Q: The target is an HTH merR-type domain-containing protein from Bacillota.

Its sequence is: MKQYKPKEFSEMLLNVSVKTLRRWDNQGVLPAYQNPKGRRYYTEEQYKEYMGMKEELVQDLISIIHVFSCRIYELRKYKKKMSEDGDL

The starting minibinder is: SEKAKRRAEINKLIPELEATNAEGLALLKDFLDDLAAHGIKGFSLETLMGYSKKYGKAKKASKELAAQMNALFAQ

A: Every structure and outcome here comes from computational prediction, and none from a binding measurement.

Q: What happens when binder Arg7, in the first helix, changes to Met?

A: Predicted affinity holds about level, so the starting design remains the parent, the best so far on which each variant is built. Arg7 hydrogen-bonds to the backbone of target Met82 and rests against target Met82 and Leu88. Met7 lies against target Met82 and Asp85 without that bond, which suggests the bond is dispensable.

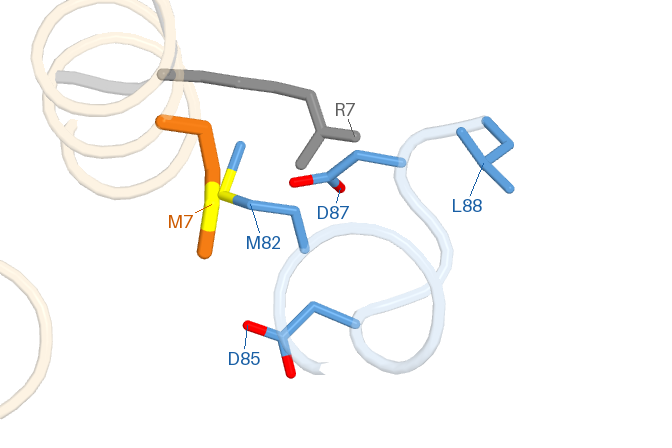
Arg7 to Met near target Met82, Asp85, Asp87 and Leu88, with the old side chain gray, the new one orange and target residues blue. In every panel, a dashed line is a polar contact in that particular model; a bond that most other predictions lack is treated as absent in the text.

Q: And Lys3 to Phe, near the start of that helix?

A: The change is computed to be unfavorable and is dropped. Lys3 forms a salt bridge with target Asp87, which an uncharged ring cannot do. The variant has no reliably modelled position on the target, however, so the cause is uncertain.

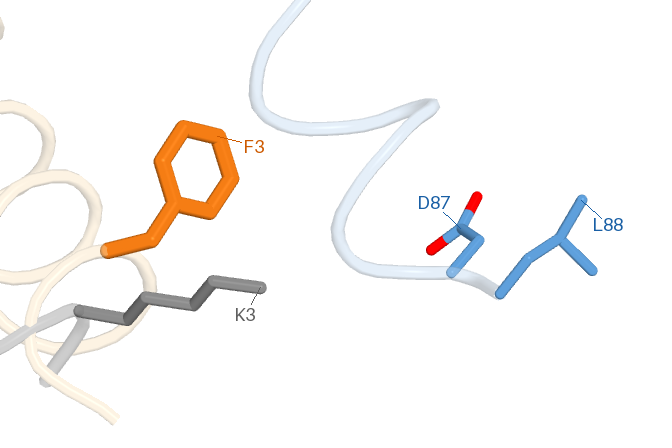
Lys3 to Phe, beside target Asp87 and Leu88.

Q: What about Arg7 to Leu together with Gly24 to Ala, both in the first helix?

A: Predicted affinity falls, and the parent stays. Leucine cannot supply the arginine's hydrogen bond to target Met82, while alanine adds a methyl group where Gly24 grazes target Phe68. The new complex is too uncertain to read, and neither change can be blamed alone.

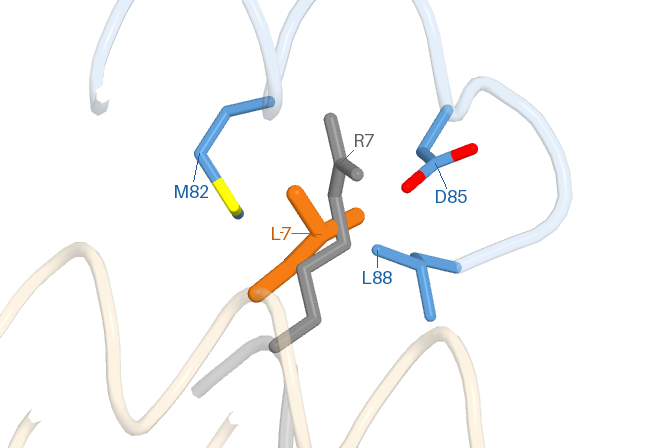
Arg7 to Leu, overlaid on the parent's pose, with target Met82, Asp85 and Leu88.

Q: How does Leu45 to Phe, in the binder's second helix, fare?

A: This variant is predicted to bind more weakly and is set aside. Leu45 nestles among target Tyr50, Met53 and Lys54, with a backbone hydrogen bond to that tyrosine. A larger, rigid ring may fit this spot poorly, though there is no dependable model of its contacts.

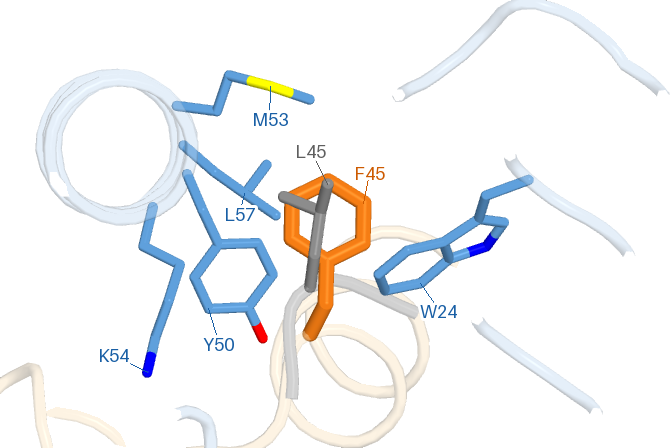
Leu45 to Phe, among target Trp24, Tyr50, Met53, Lys54 and Leu57.

Q: What does Lys3 to Leu do?

A: The predicted effect is neutral, leaving the parent in place. The salt bridge to target Asp87 disappears, and Leu3 finds no lasting contact to replace it. That bridge therefore seems to matter little, and its loss alone is unlikely to explain the result with phenylalanine.

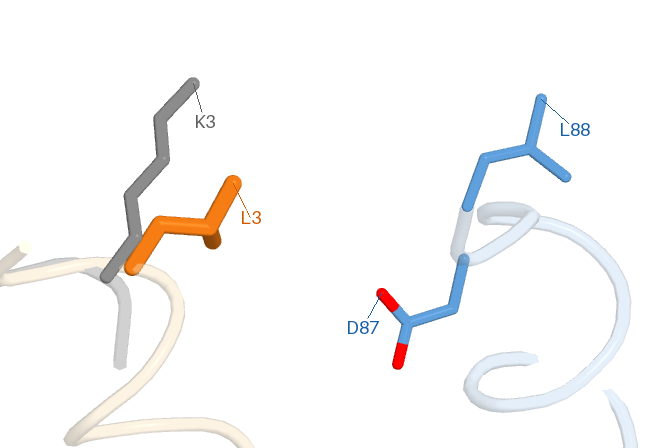
Lys3 to Leu, beside target Asp87 and Leu88.

Q: Suppose Leu17 to Glu in the first helix comes with Asn70 to Val and Phe73 to Tyr in the second?

A: The combination is computed to be unfavorable and is not kept. All three original residues meet target Tyr78, Asn70 through a hydrogen bond. Leu17 also touches target Arg71 and Leu75, and Phe73 touches target Lys81 and Met82. Putting a charge into this packing or removing the hydrogen bond could be costly, but the variant cannot be placed reliably and the causes remain entangled.

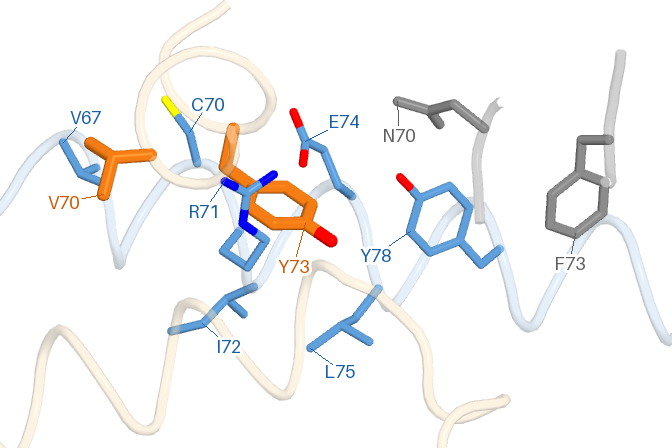
Phe73 to Tyr and Asn70 to Val, overlaid on the parent's pose, with target residues including Arg71, Leu75 and Tyr78.

Q: What of Lys41 to Ser in the binder's loop, with Ser62 to Ala in the second helix?

A: The predicted effect is negative, so the parent stands. Lys41 only brushes target Leu14, Asn15 and Lys54, whereas Ser62 hydrogen-bonds to target Arg71. Losing that hydroxyl is a plausible cause, but the changes come together and yield no trustworthy structure.

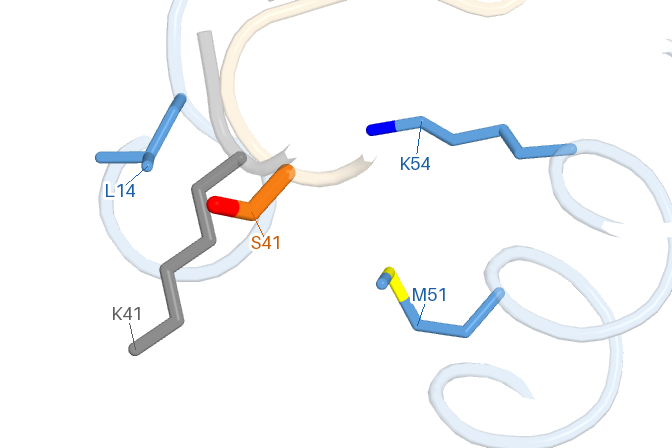
Lys41 to Ser, near target Leu14, Met51 and Lys54.

Q: And Met69 to Val with Phe73 to Val, toward the end of the second helix?

A: Predicted affinity is about the same, and neither is adopted. Val69 keeps the methionine's contact with target Tyr78. Val73 still reaches target Lys81 but loses Tyr78 and Met82, while binder Leu32 gains contact with target Ile65. Smaller hydrophobic side chains appear tolerable at this end.

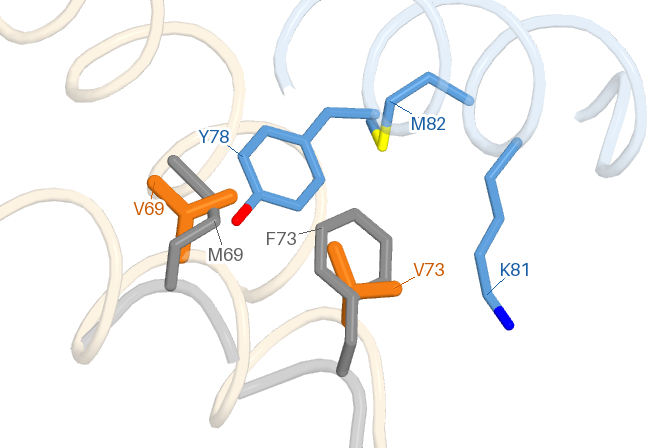
Phe73 to Val and Met69 to Val, facing target Tyr78, Lys81 and Met82.

Q: What follows from Asn21 to Phe, midway along the first helix?

A: Predicted affinity falls, and Asn21 is retained. Its amide hydrogen-bonds to the backbone of target Phe68, and it sits against target Phe68 and Arg71. Phenylalanine is bulkier and cannot make that bond, so a compact polar residue may suit the site better. The variant's own contacts are unresolved.

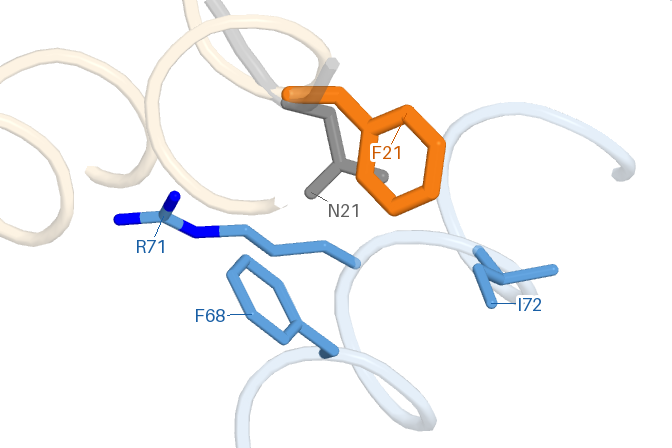
Asn21 to Phe, near target Phe68, Arg71 and Ile72.

Q: How about Gly24 to Asn?

A: It is computed to be roughly neutral, and the parent is unchanged. Gly24 skims target Phe68, whereas Asn24 lies against target Leu61 and Ile65. The binder also sits differently on the target, so these contacts belong to another arrangement, with no evident advantage.

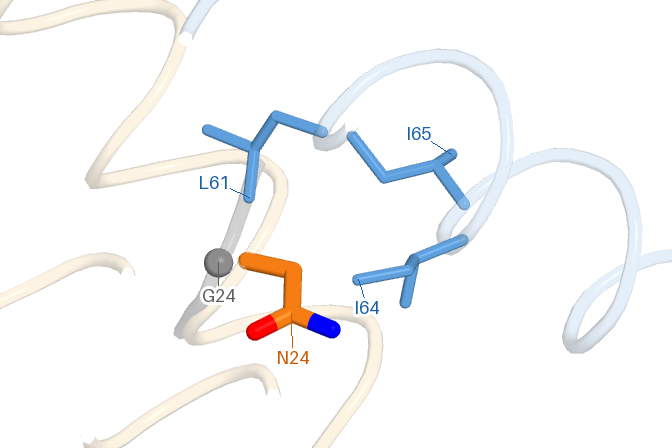
Gly24 to Asn, with the old binder overlaid on the new pose, near target Leu61, Ile64 and Ile65.

Q: What does Phe43 to Leu do in the loop?

A: Predicted affinity rises, and this variant becomes the parent. Both residues make the same backbone hydrogen bond to target Lys54, against which binder Ile40 now also settles. Meanwhile binder Leu17 and Asn21 lose contact with target Arg71, and Asn21 loses its bond to target Phe68. A smaller side chain may help the loop seat itself, but the contacts do not clearly explain the gain.

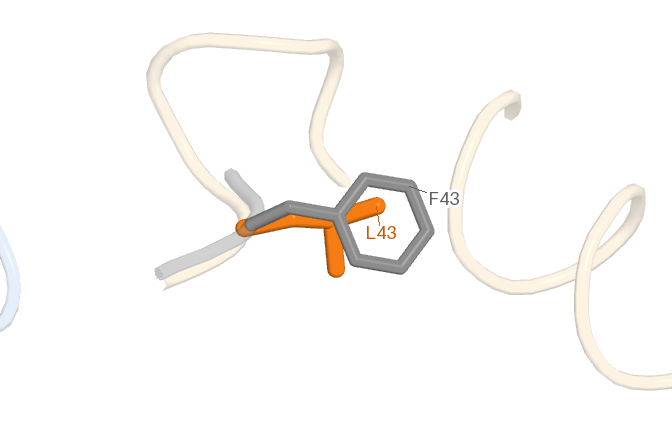
Phe43 to Leu, with no target residue near enough to be drawn.

Q: With Leu43 in place, what about Met69 to Ile?

A: There is no appreciable predicted effect, so Met69 stays. Either side chain leans on target Tyr78. Binder Ile14 also reaches that tyrosine, and Asn21 recovers its bond to target Phe68 and contact with target Arg71, without net benefit. Position 69 seems to accept several hydrophobic shapes.

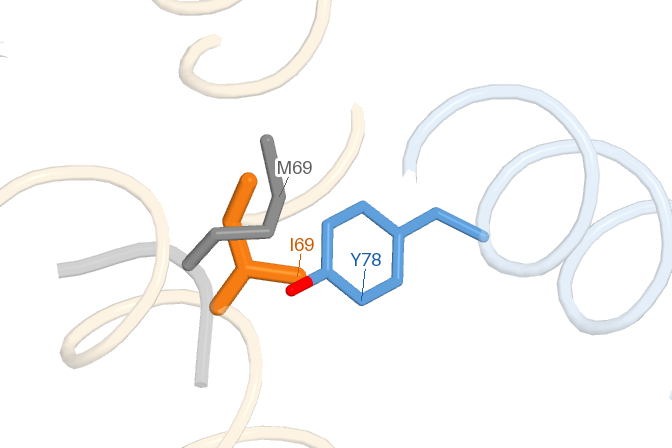
Met69 to Ile, against target Tyr78.

Q: And Phe31 to Tyr, late in the first helix?

A: The variant is predicted to bind more weakly and is discarded. Both rings touch target Leu61. Binder Ile40 loses its packing against target Lys54, although binder Asn21, Leu28 and Tyr55 gain contacts with target Arg71, Ile64 and Phe68, respectively. The added hydroxyl may be poorly suited to the nonpolar surface around the ring.

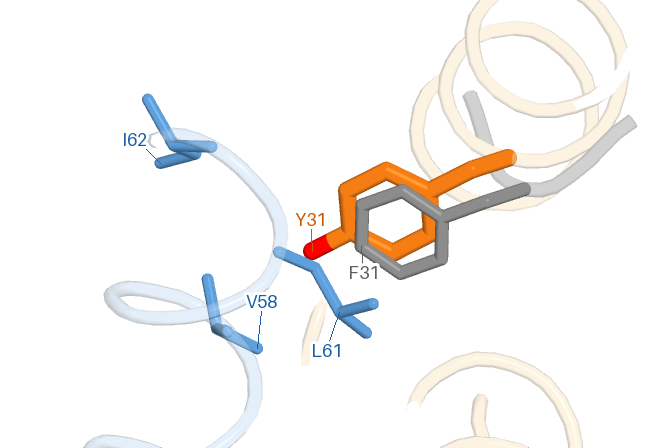
Phe31 to Tyr, beside target Val58, Leu61 and Ile62.

Q: What if Phe31 to Met is paired with Leu35 to Glu, one helical turn along?

A: The pair is computed to be unfavorable, and neither carries forward. Met31 keeps the contact with target Leu61. Leu35 lightly touches target Val58, while Glu35 has no stable partner. Losing the ring or bringing a charge near this hydrophobic patch could be responsible, and the variant does not separate the two.

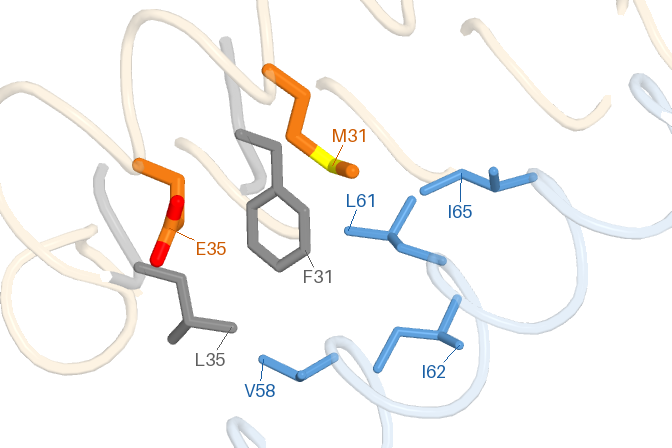
Phe31 to Met and Leu35 to Glu, near target Val58, Leu61, Ile62 and Ile65.

Q: How does Asn11 to Lys in the first helix fare with Glu46 to Asp and Lys63 to Asn in the second?

A: Predicted affinity rises sharply, and all three enter the parent. Lys11 rests against target Met82, which Asn11 hardly reaches. Asp46 preserves the glutamate's salt bridge to target Arg23 and adds a hydrogen bond and packing with target Trp24. Asn63 hydrogen-bonds to target Arg71, where Lys63 makes only glancing contact. Binder Leu28 and Tyr55 also pick up target Ile64 and Phe68, respectively.

The shorter acid may fit its two partners better, and replacing Lys63 may ease repulsion from the target's arginine. No single change can be given the credit.

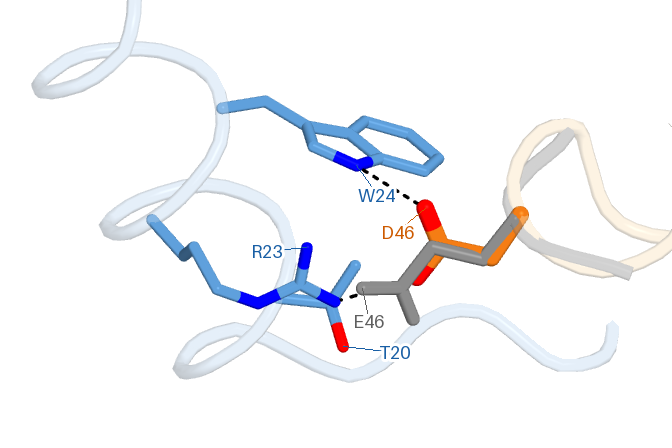
Glu46 to Asp, beside target Thr20, Arg23 and Trp24.

Q: What about Leu28 to Ser in the first helix with Tyr55 to Met in the second?

A: The predicted effect is positive, making this the new parent. Leu28 contacts target Ile64 and Ile65, and Ser28 keeps only the latter. Tyr55 meets target Ile64 and Phe68, whereas Met55 spreads across target Leu61, Ile64 and Ile65. Binder Leu17 regains target Arg71, and binder Asn21 and Leu25 regain their hydrogen bond and packing with target Phe68, though binder Ile14 loses target Leu75.

Less bulk and a flexible methionine may let both helices settle onto this hydrophobic stretch, an inference that applies only to the pair.

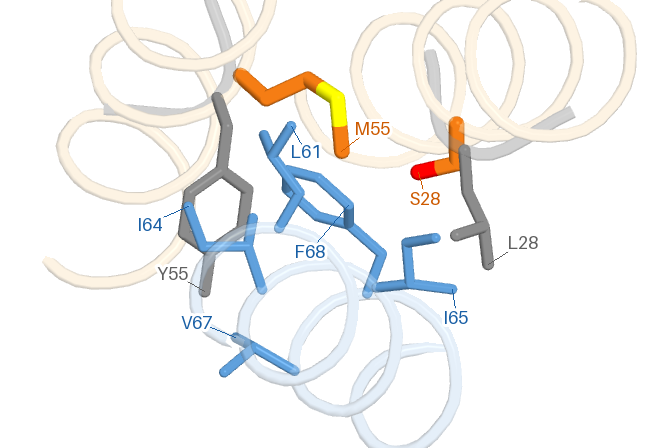
Tyr55 to Met and Leu28 to Ser, facing target Leu61, Ile64, Ile65, Val67 and Phe68.

Q: And Arg7 to Pro, Asp46 to Ser and Phe73 to Tyr together?

A: Predicted affinity falls, and the parent is kept. Pro7 touches target Asp87 in place of the arginine's contacts with target Met82, and proline may disturb the helix. Ser46 loses the hold on target Arg23 and Trp24. Tyr73 keeps target Tyr78 and Lys81 and adds a hydrogen bond to the former's backbone, but loses target Met82. Any of these losses could contribute.

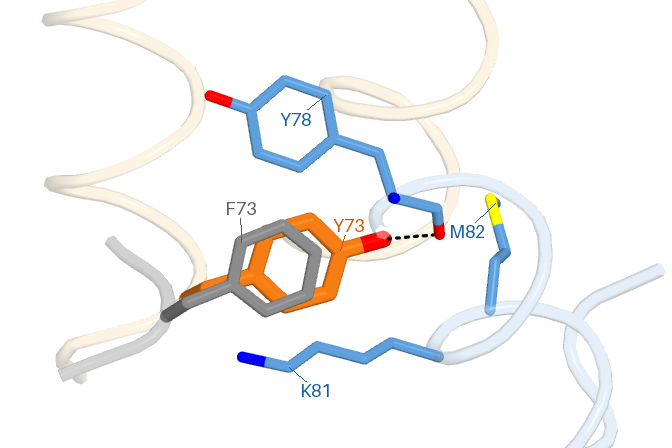
Phe73 to Tyr, near target Tyr78, Lys81 and Met82.

Q: Which design is best overall?

A: It combines Asn11 to Lys, Leu28 to Ser, Phe43 to Leu, Glu46 to Asp, Tyr55 to Met and Lys63 to Asn. It is predicted to bind far more tightly than the start, with a confidently modelled interface.

Its sequence is: SEKAKRRAEIKKLIPELEATNAEGLALSKDFLDDLAAHGIKGLSLDTLMGYSKKMGKAKKASNELAAQMNALFAQ

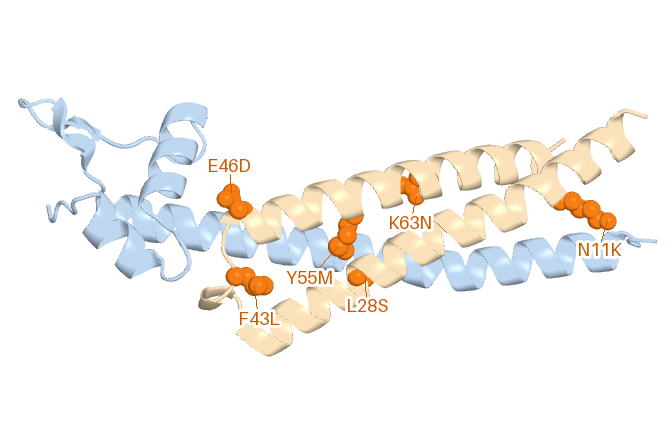
The whole final complex, with the target pale blue, the binder pale orange and side chains that differ from the start as orange spheres.

Q: What does this target want from a binder?

A: The predictions favor hydrophobic coverage of the target's helical surface, with side chains of fitting size. Binder Phe31 and Met55, alongside a small Ser28, cover the patch around target Leu61 and Ile65. Binder Leu45 fits by target Tyr50 and Met53, and binder Leu17, Met69 and Phe73 surround target Tyr78, with some freedom of shape at 69 and 73. The loop holds target Asn15 and Lys54 through backbone hydrogen bonds and does better with Leu43 than Phe43.

They also favor compact polar partners: binder Asp46 for target Arg23 and Trp24, Ser62 and Asn63 for target Arg71, Asn21 for the backbone of target Phe68, and Asn70 for target Tyr78. Most of these polar preferences rest on combined changes.

The predictions disfavor phenylalanine at binder positions 3, 21 and 45, and tyrosine at 31. Less certainly, because other changes accompany them, they argue against glutamate at 17 or 35, proline at 7 and removing the acid at 46.